The target is a PKD domain-containing protein from an unclassified Pseudoclavibacter, possibly a single domain of it: MSSLLTPVLCRPCGGGGGGARLTAPAPPRSFTVSDVLTLAPASVSLMAEPSTWSIVGSHTNFFTTATKHTASGTVLGYPVTATFTPVSYRWDSGDGTTRETTTPGASWAALGQEDFTATATSHVYREKATVQASVTVVYTASVTLANGTSIPVTGTLDRASAAVAIELFTADTVITVGDCSEHPQQPRC

The starting minibinder is: RRRRLRDGSERAEMTLTSASGKSLELYLDNNGTLIYVSSDNDPPDRFTEEQTREFRRYARALLR

A model of the two together, with the target as the first chain:
């Protein structure tokens, strides 16, 4: 078993030894998230309505525009295209509340909803504060090699947004009724 | 600090209060037009036109 090529038969025997085939190493059967980290999914932003403030007791609408997207580069020496697919969203309201959804949400206008109504990704604050809210998008990934072969990526990737400061107000509304005529410009009213 | 109108007209007054003690008084007329007044404890400050538009938009939504 020492060699399938006897020294007598092989002029270039040393160059083409029996177990040393000059094939490129096969790509791995899967990549890990560590392998694809250099391709990093696109940055994410937290969107809020209202944009930098809200009202205690009302819904604040959060959403993000993270989408399925690709990035190209080299992973473990292979030129690849990674596809990043959002699969869940973790919302940190900045008041100790966290929530997970499978939807990125949308603006009230895009949902066809009135302002300050509940959405799948809205939050109700209970106390005045300035909070730092953020969203983390959880991606899965797959890799496509130059020959079109798809190789799965084991694990998920997290991409956190920058924090958005939201100033929370309490609101009190009073309807004031004068005791004069119905004319709003009456001076003694 | 609140004023009551004597002519029978209705106005909505909204007071916004922050955790830092900032207090903003907003008046809405019968048509929902925003009239802005800062709190009595501060000199009146101007919000930007953009800030005023946002308060106007959302103040009306809160009244409806």
């Amino acid at each position: 078993m020492s060699s399938l090529l006897t020294p007598v038969l092989c002029r270039p025997c040393g160059g083409g030894g029996g177990g040393a085939r000059l094939t490129a190493p096969a790509p791995p059967r899967s990549f890990t998230v560590s392998d694809v980290l250099t391709l990093a999914p696109a940055s994410v932003s937290l969107m809020a309505e209202p944009s930098t403030w809200s009202i205690v007791g009302s819904h604040t609408n959060f959403f993000t525009t993270a989408t399925k997207h690709t990035a190209s580069g080299t992973v473990l020496g292979y030129p690849v295209t990674a596809t990043f697919t959002p699969v869940s969203y973790r919302w940190d309201s900045g008041d100790g509340t966290t929530r997970e959804t499978t939807t990125p949400g949308a603006s009230w206008a895009a949902l066809g909803q009135e302002d300050f109504t509940a959405t799948a990704t809205s939050h109700v604050y209970r106390e005045k504060a300035t909070v730092q809210a953020s969203v983390t998008v959880v991606y899965t990934a797959s890799v496509t090699l130059a020959n079109g072969t798809s190789i799965p990526v084991t694990g998920t990737l997290d991409r956190a947004s920058a924090a958005v400061a939201i100033e929370l107000f309490t609101a009190d509304t009073v309807i004031t009724v004068g005791d004069c005529s119905e004319h709003p410009q009456q001076p003694r009213c | 600090r609140r004023r009551r109108l004597r002519d029978g007209s209705e106005r909505a007054e909204m007071t916004l209060t922050s955790a830092s003690g900032k207090s903003l008084e907003l008046y809405l007329d019968n048509n929902g037009t925003l009239i802005y007044v800062s709190s009595d404890n501060d000199p009146p400050d101007r919000f930007t036109e953009e800030q005023t538009r946002e308060f106007r938009r959302y103040a009306r939504a809160l009244l409806r």

The site has two parts. Target residues E167 to G178 run alongside the binder's first strand and the loop before it, offering backbone hydrogen bonds and the nonpolar side chains of F169 and A171. The binder's helix covers a neighboring patch, where target W53, I55, W108 and F116 lie among P50, S51 and the acidic E49 and D115.

All structures and outcomes here are computed, so a candidate's standing reflects predicted interface quality and no measurement of affinity. Each candidate is made from the working design, the best so far, and compared with it.

## Candidate 1: L24V

L24V, in the binder's second strand, scores level with the working design. Leucine rests against target F169, whereas the shorter valine keeps no steady contact. Binder F47 now meets that ring, which may compensate. The change is not kept.

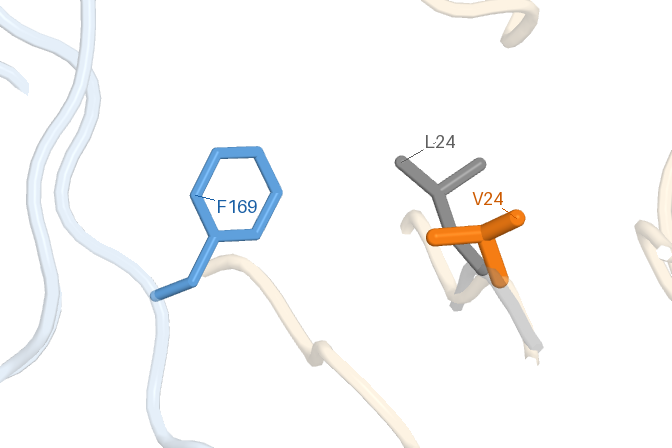
L24V near target F169, with the old side chain gray, the new one orange and target residues blue. These views use one predicted model apiece and draw its polar contacts as dashes; the description keeps to bonds found in a majority of the models.

## Candidate 2: R6K

R6K, in the binder's opening loop, leaves the score about where it was. Arginine forms a salt bridge with target D179; lysine keeps the positive charge but lies against target C180. That particular bridge therefore seems dispensable. R6 stays.

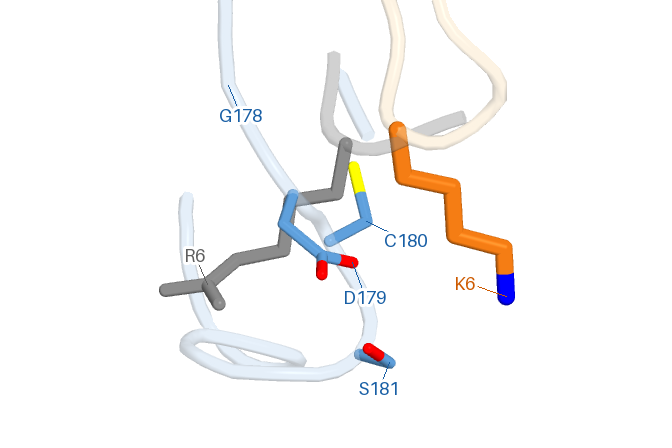
R6K near target G178, D179, C180 and S181, with the old binder laid onto the new pose.

## Candidate 3: A19M

A19M scores below the working design. In the loop after the binder's first strand, alanine touches target K128, and methionine extends the contact to A129. The added surface brings no benefit, perhaps because a long, flexible side chain is costly to hold at this turn.

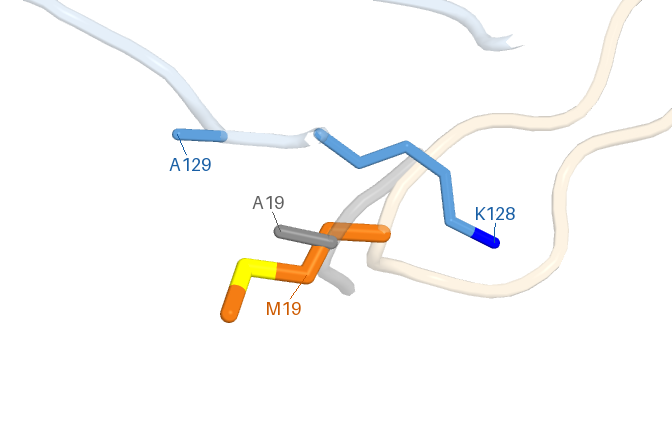
A19M beside target K128 and A129.

## Candidate 4: L24F and E54K

Together, L24F and E54K score below the working design. Phenylalanine preserves the contact with target F169. On the binder's helix, E54 hydrogen-bonds to target S51 and W53, while lysine turns to salt bridges with E49 and D115. The pose shifts, and binder Y58 loses target P50, W53 and D115. The lost hydrogen bonds are a plausible cause, but the two changes cannot be separated.

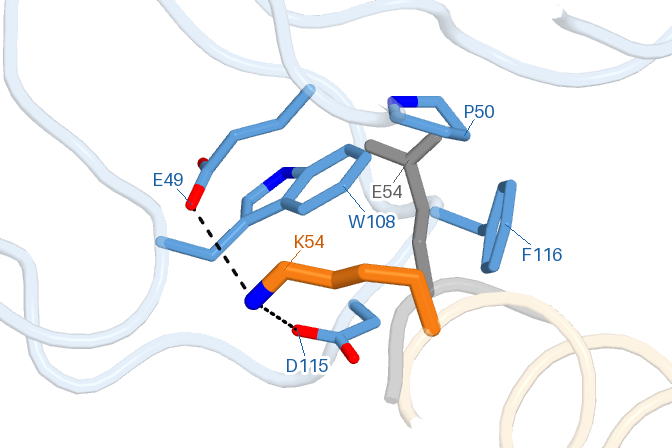
E54K among target E49, P50, W108, D115 and F116, with the old binder laid onto the new pose.

## Candidate 5: R6A and A19T

The pair R6A and A19T also scores below. Alanine gives up the salt bridge to target D179 and makes no lasting contact, while threonine touches target K128 much as A19 does. Either the missing charge or the branched side chain in the turn could be responsible.

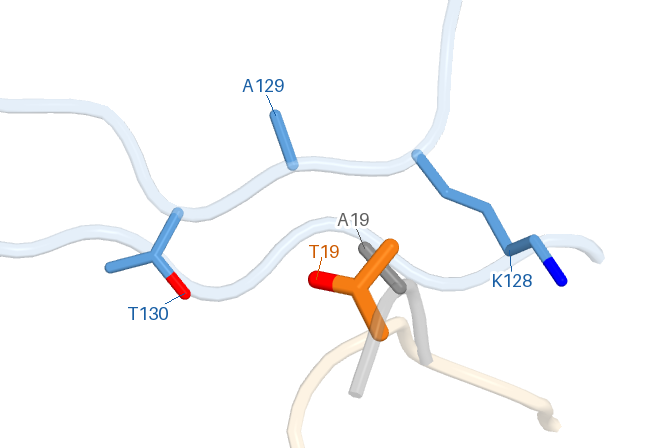
A19T near target K128, A129 and T130.

## Candidate 6: R6L

With R6L, the candidate scores below the working design. Leucine cannot pair with target D179 and finds no stable nonpolar partner. Since lysine is tolerated here even without the bridge, the preference may be for a positive, water-compatible side chain near this acidic part of the target.

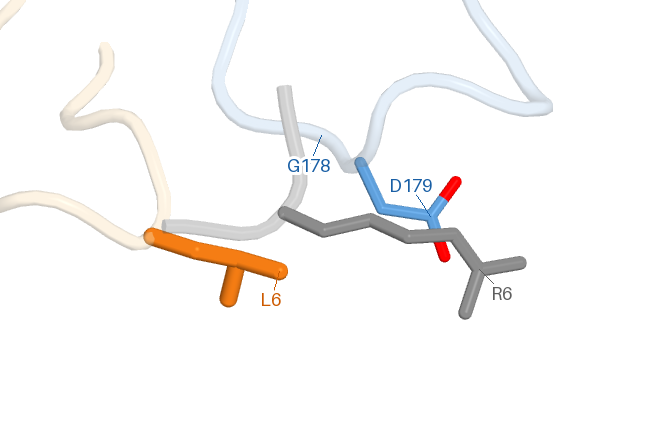
R6L near target G178 and D179, with the old binder laid onto the new pose.

## Candidate 7: E54Q

E54Q scores below the working design. Glutamine lies against target P50 and W53 and bonds to the backbone of S51, but glutamate's original hydrogen bonds to S51 and W53 are gone. The two side chains are nearly the same size, suggesting that the carboxylate, a stronger hydrogen-bond acceptor than the amide, is what suits this spot.

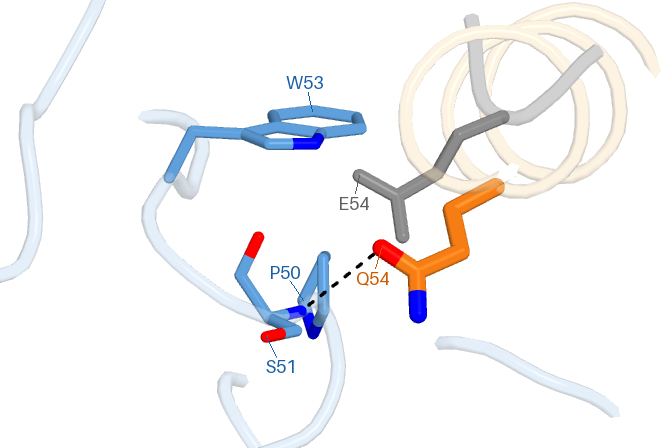
E54Q beside target P50, S51 and W53.

## Candidate 8: A12M and K22R

Combining A12M and K22R makes no appreciable difference to the score. In the binder's first strand, A12 only grazes the target, while methionine settles against T173. In the second strand, arginine retains lysine's salt bridge with target E167 but loses its contact with F169. The changes may be individually neutral or may cancel, and the pair is not kept.

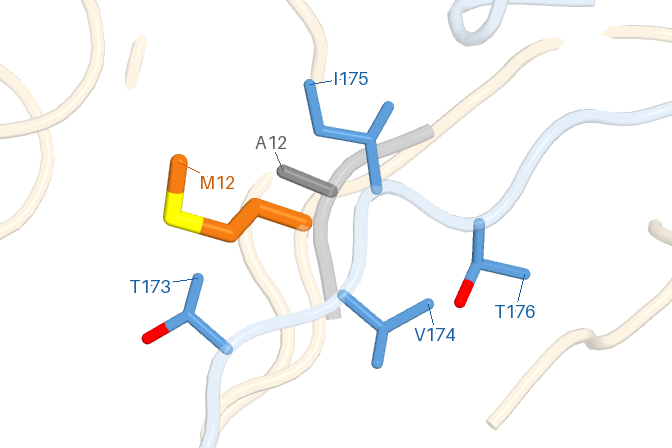
A12M along target T173, V174, I175 and T176.

## Candidate 9: S9D and L24G

S9D with L24G scores below the working design. In the binder's opening loop, S9 shares a backbone hydrogen bond with target G178, which aspartate fails to keep. Glycine removes the side chain that meets target F169 and may also loosen the second strand, since glycine generally favors sheets poorly. Either could account for the decline.

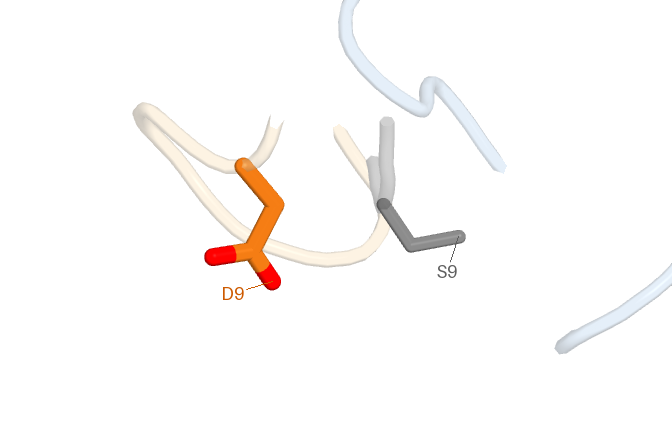
S9D, with the old binder laid onto the new pose and no target residue close enough to draw.

## Candidate 10: R6K and E13Q

The candidate carrying R6K and E13Q scores below. Lysine has no steady partner in place of target D179. Glutamine, in the first strand, keeps the backbone bond to target V174, yet the pose shifts and binder M14 moves from target A171 to T173. R6K alone is neutral, which points to E13Q or the combination, though the contacts at position 13 offer no reason.

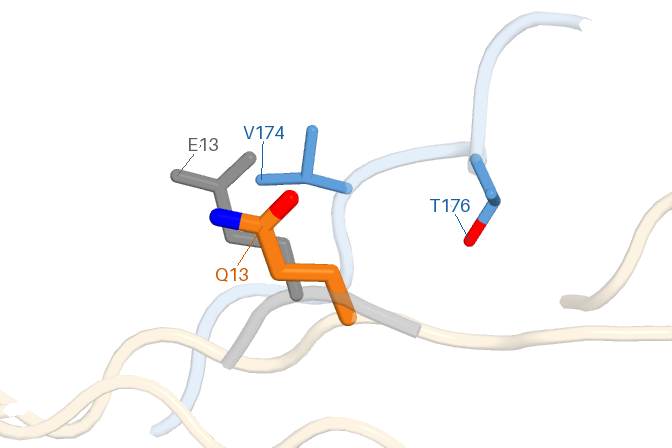
E13Q near target V174 and T176.

## Candidate 11: E54R

E54R scores below the working design. Arginine bridges to target E49 and D115 and touches F116, but abandons the hydrogen bonds to S51 and W53. Binder Y58 also loses W53, as it does with E54K. Every replacement for E54 so far gives up those original bonds, so they appear to be worth more than charge pairing with the nearby acids.

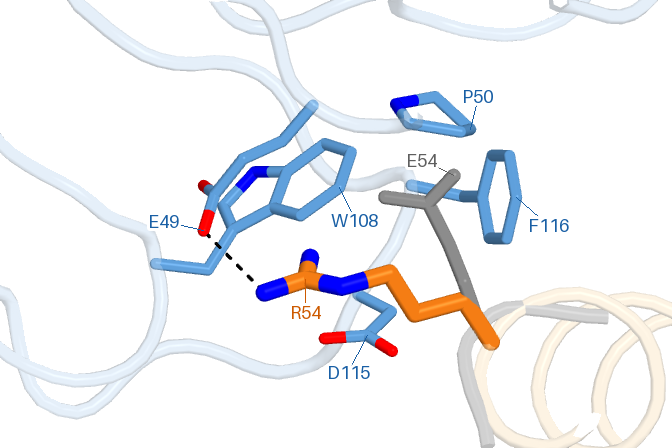
E54R among target E49, P50, W108, D115 and F116, with the old binder laid onto the new pose.

## Candidate 12: T17S

T17S scores on a par with the working design. In the binder's first strand, serine keeps the backbone-to-backbone bond with target T170, although threonine's additional hydrogen bond to that residue is lost. The main-chain pairing seems to matter more than the methyl group. T17 remains.

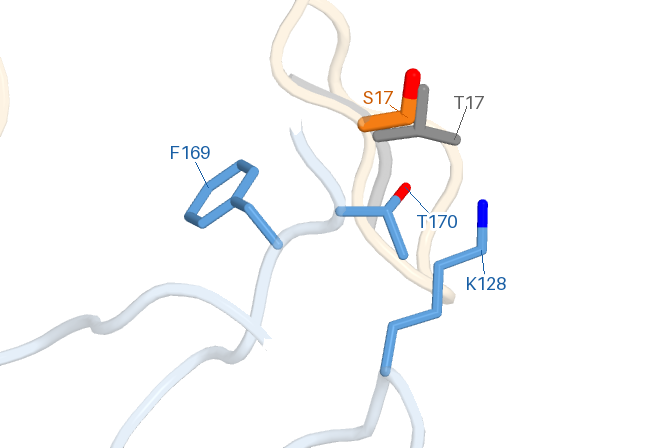
T17S near target K128, F169 and T170.

## Candidate 13: K22R

On its own, K22R scores above the working design and is carried forward. Arginine keeps the salt bridge to target E167 and also lies against that residue, giving up lysine's contact with F169. Its broad guanidinium group may engage the carboxylate better. However, the binder's opening residues also rearrange, with R6 reaching target E182 and R11 losing its backbone bond to T176, so the gain need not be local. The level result in candidate 8 suggests that A12M offsets the benefit.

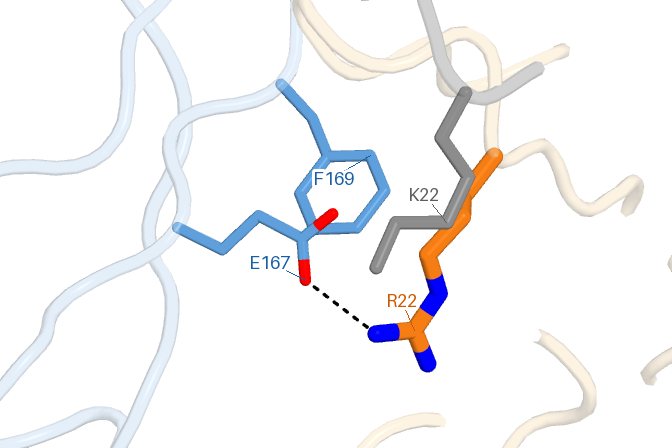
K22R beside target E167 and F169.

## Candidate 14: Y58R

Y58R scores about the same as the new working design. From the binder's helix, tyrosine covers target P50, W53, W108, D115 and F116. Arginine retains most of that footprint, losing W53 but adding salt bridges with E49 and D115. Charge pairing may balance the loss of the aromatic ring. Y58 stays.

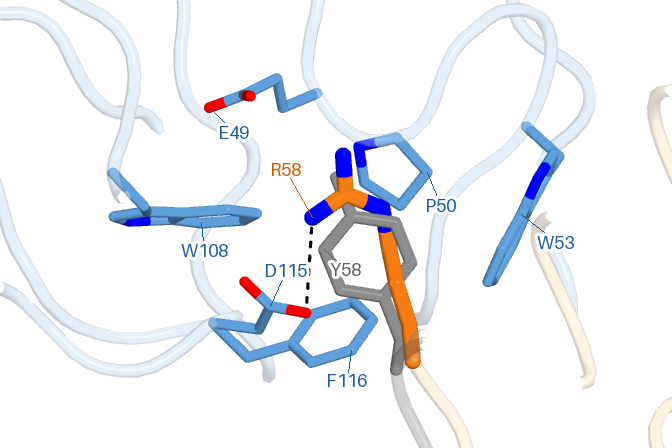
Y58R among target E49, P50, W53, W108, D115 and F116.

## Candidate 15: E13R

E13R scores above the working design and joins K22R. Before the change, E13 touches target V174 and forms a salt bridge with target R188. Arginine loses that bridge but keeps the V174 contact and restores a backbone hydrogen bond to it. Elsewhere, binder L24 returns to target F169 and binder R57 pairs with target E49. Better strand pairing may contribute, but glutamine also makes the backbone bond in candidate 10, so that bond alone cannot explain the gain.

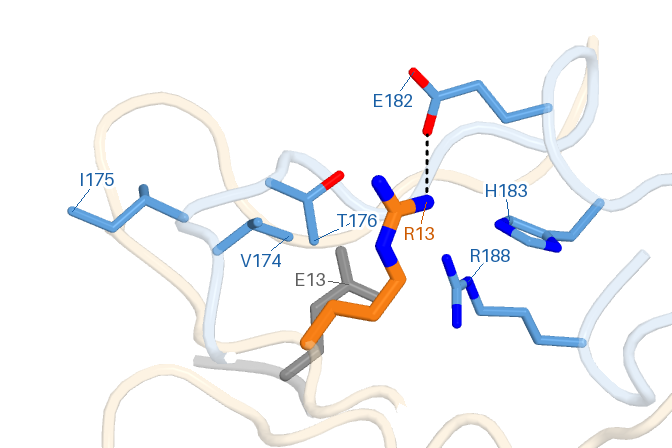
E13R near target V174, I175, T176, E182, H183 and R188.

## Candidate 16: F55M

F55M scores below the working design. On the binder's helix, phenylalanine rests against target W53, and methionine touches both W53 and F169. Meanwhile, binder L24 leaves F169, and binder Q51 and R57 lose their links to target T52 and E49. A rigid ring probably supports this arrangement better than a flexible chain.

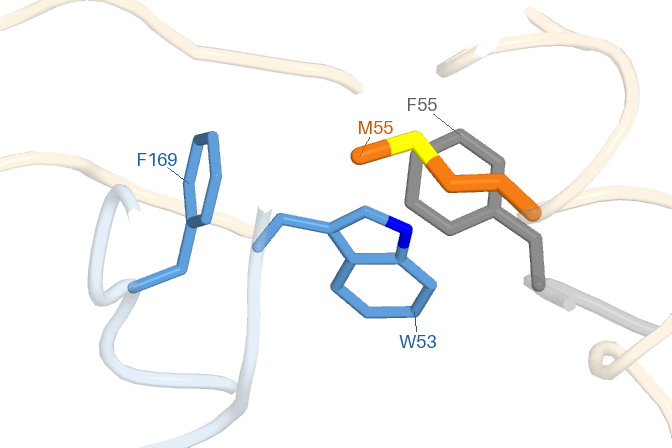
F55M beside target W53 and F169.

## Candidate 17: A12L and M14H

A12L with M14H scores above the working design, and both are kept. In the working design, these first-strand positions make only glancing contact with the target. Leucine now lies against target V174, while histidine meets A171 and V174 and hydrogen-bonds to the backbone of D172. A closer fit along the paired strand is the likely benefit, though neither change can be credited separately.

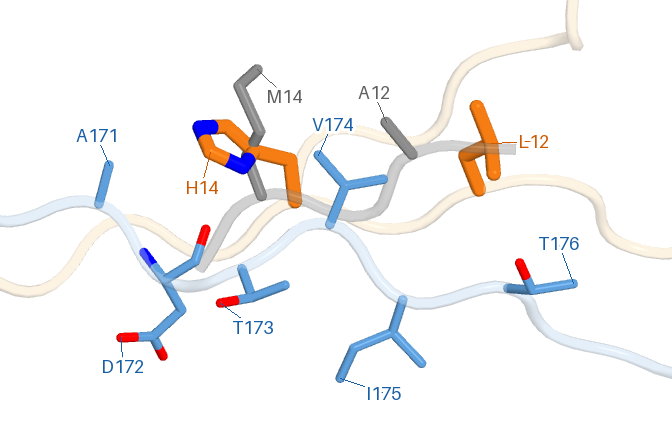
A12L and M14H along target A171, D172, T173, V174, I175 and T176.

## The resulting design

The best design overall carries A12L, E13R, M14H and K22R: RRRRLRDGSERLRHTLTSASGRSLELYLDNNGTLIYVSSDNDPPDRFTEEQTREFRRYARALLR

It scores far above the starting design, and its interface is predicted with confidence.

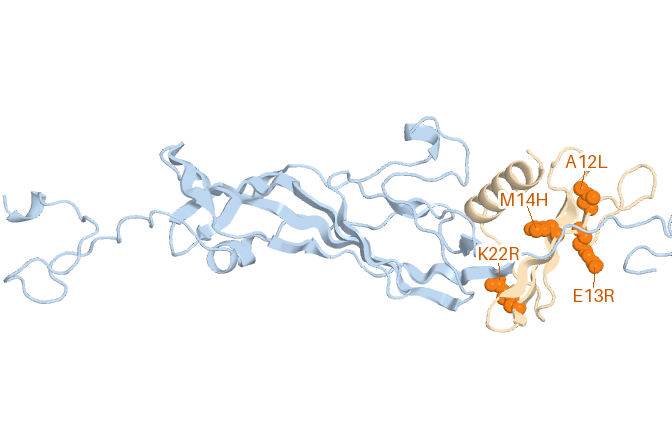
The final complex, with the target pale blue, the binder pale orange and the side chains that differ from the start as orange spheres.

## What the target asks of a binder

The predictions favor a binder strand that pairs with the target backbone from T170 to V177, through binder positions 11, 13, 15 and 17. Between these, L16 meets target I55, F169 and A171, and L12 and H14 together cover V174 and A171. Arginine is favored at 13, and at 22 opposite target E167.

On the helix, the models favor glutamate at 54 for hydrogen bonds to target S51 and W53, and phenylalanine at 55 against W53. Position 58 accepts tyrosine or arginine over target F116, while R57 pairs with target E49 and D115.

The predictions argue against glutamine or a positive charge at 54, methionine at 19 or 55, and leucine in place of the basic residue at 6. Added salt bridges or extra contact do not reliably help, especially when they displace interactions already in place.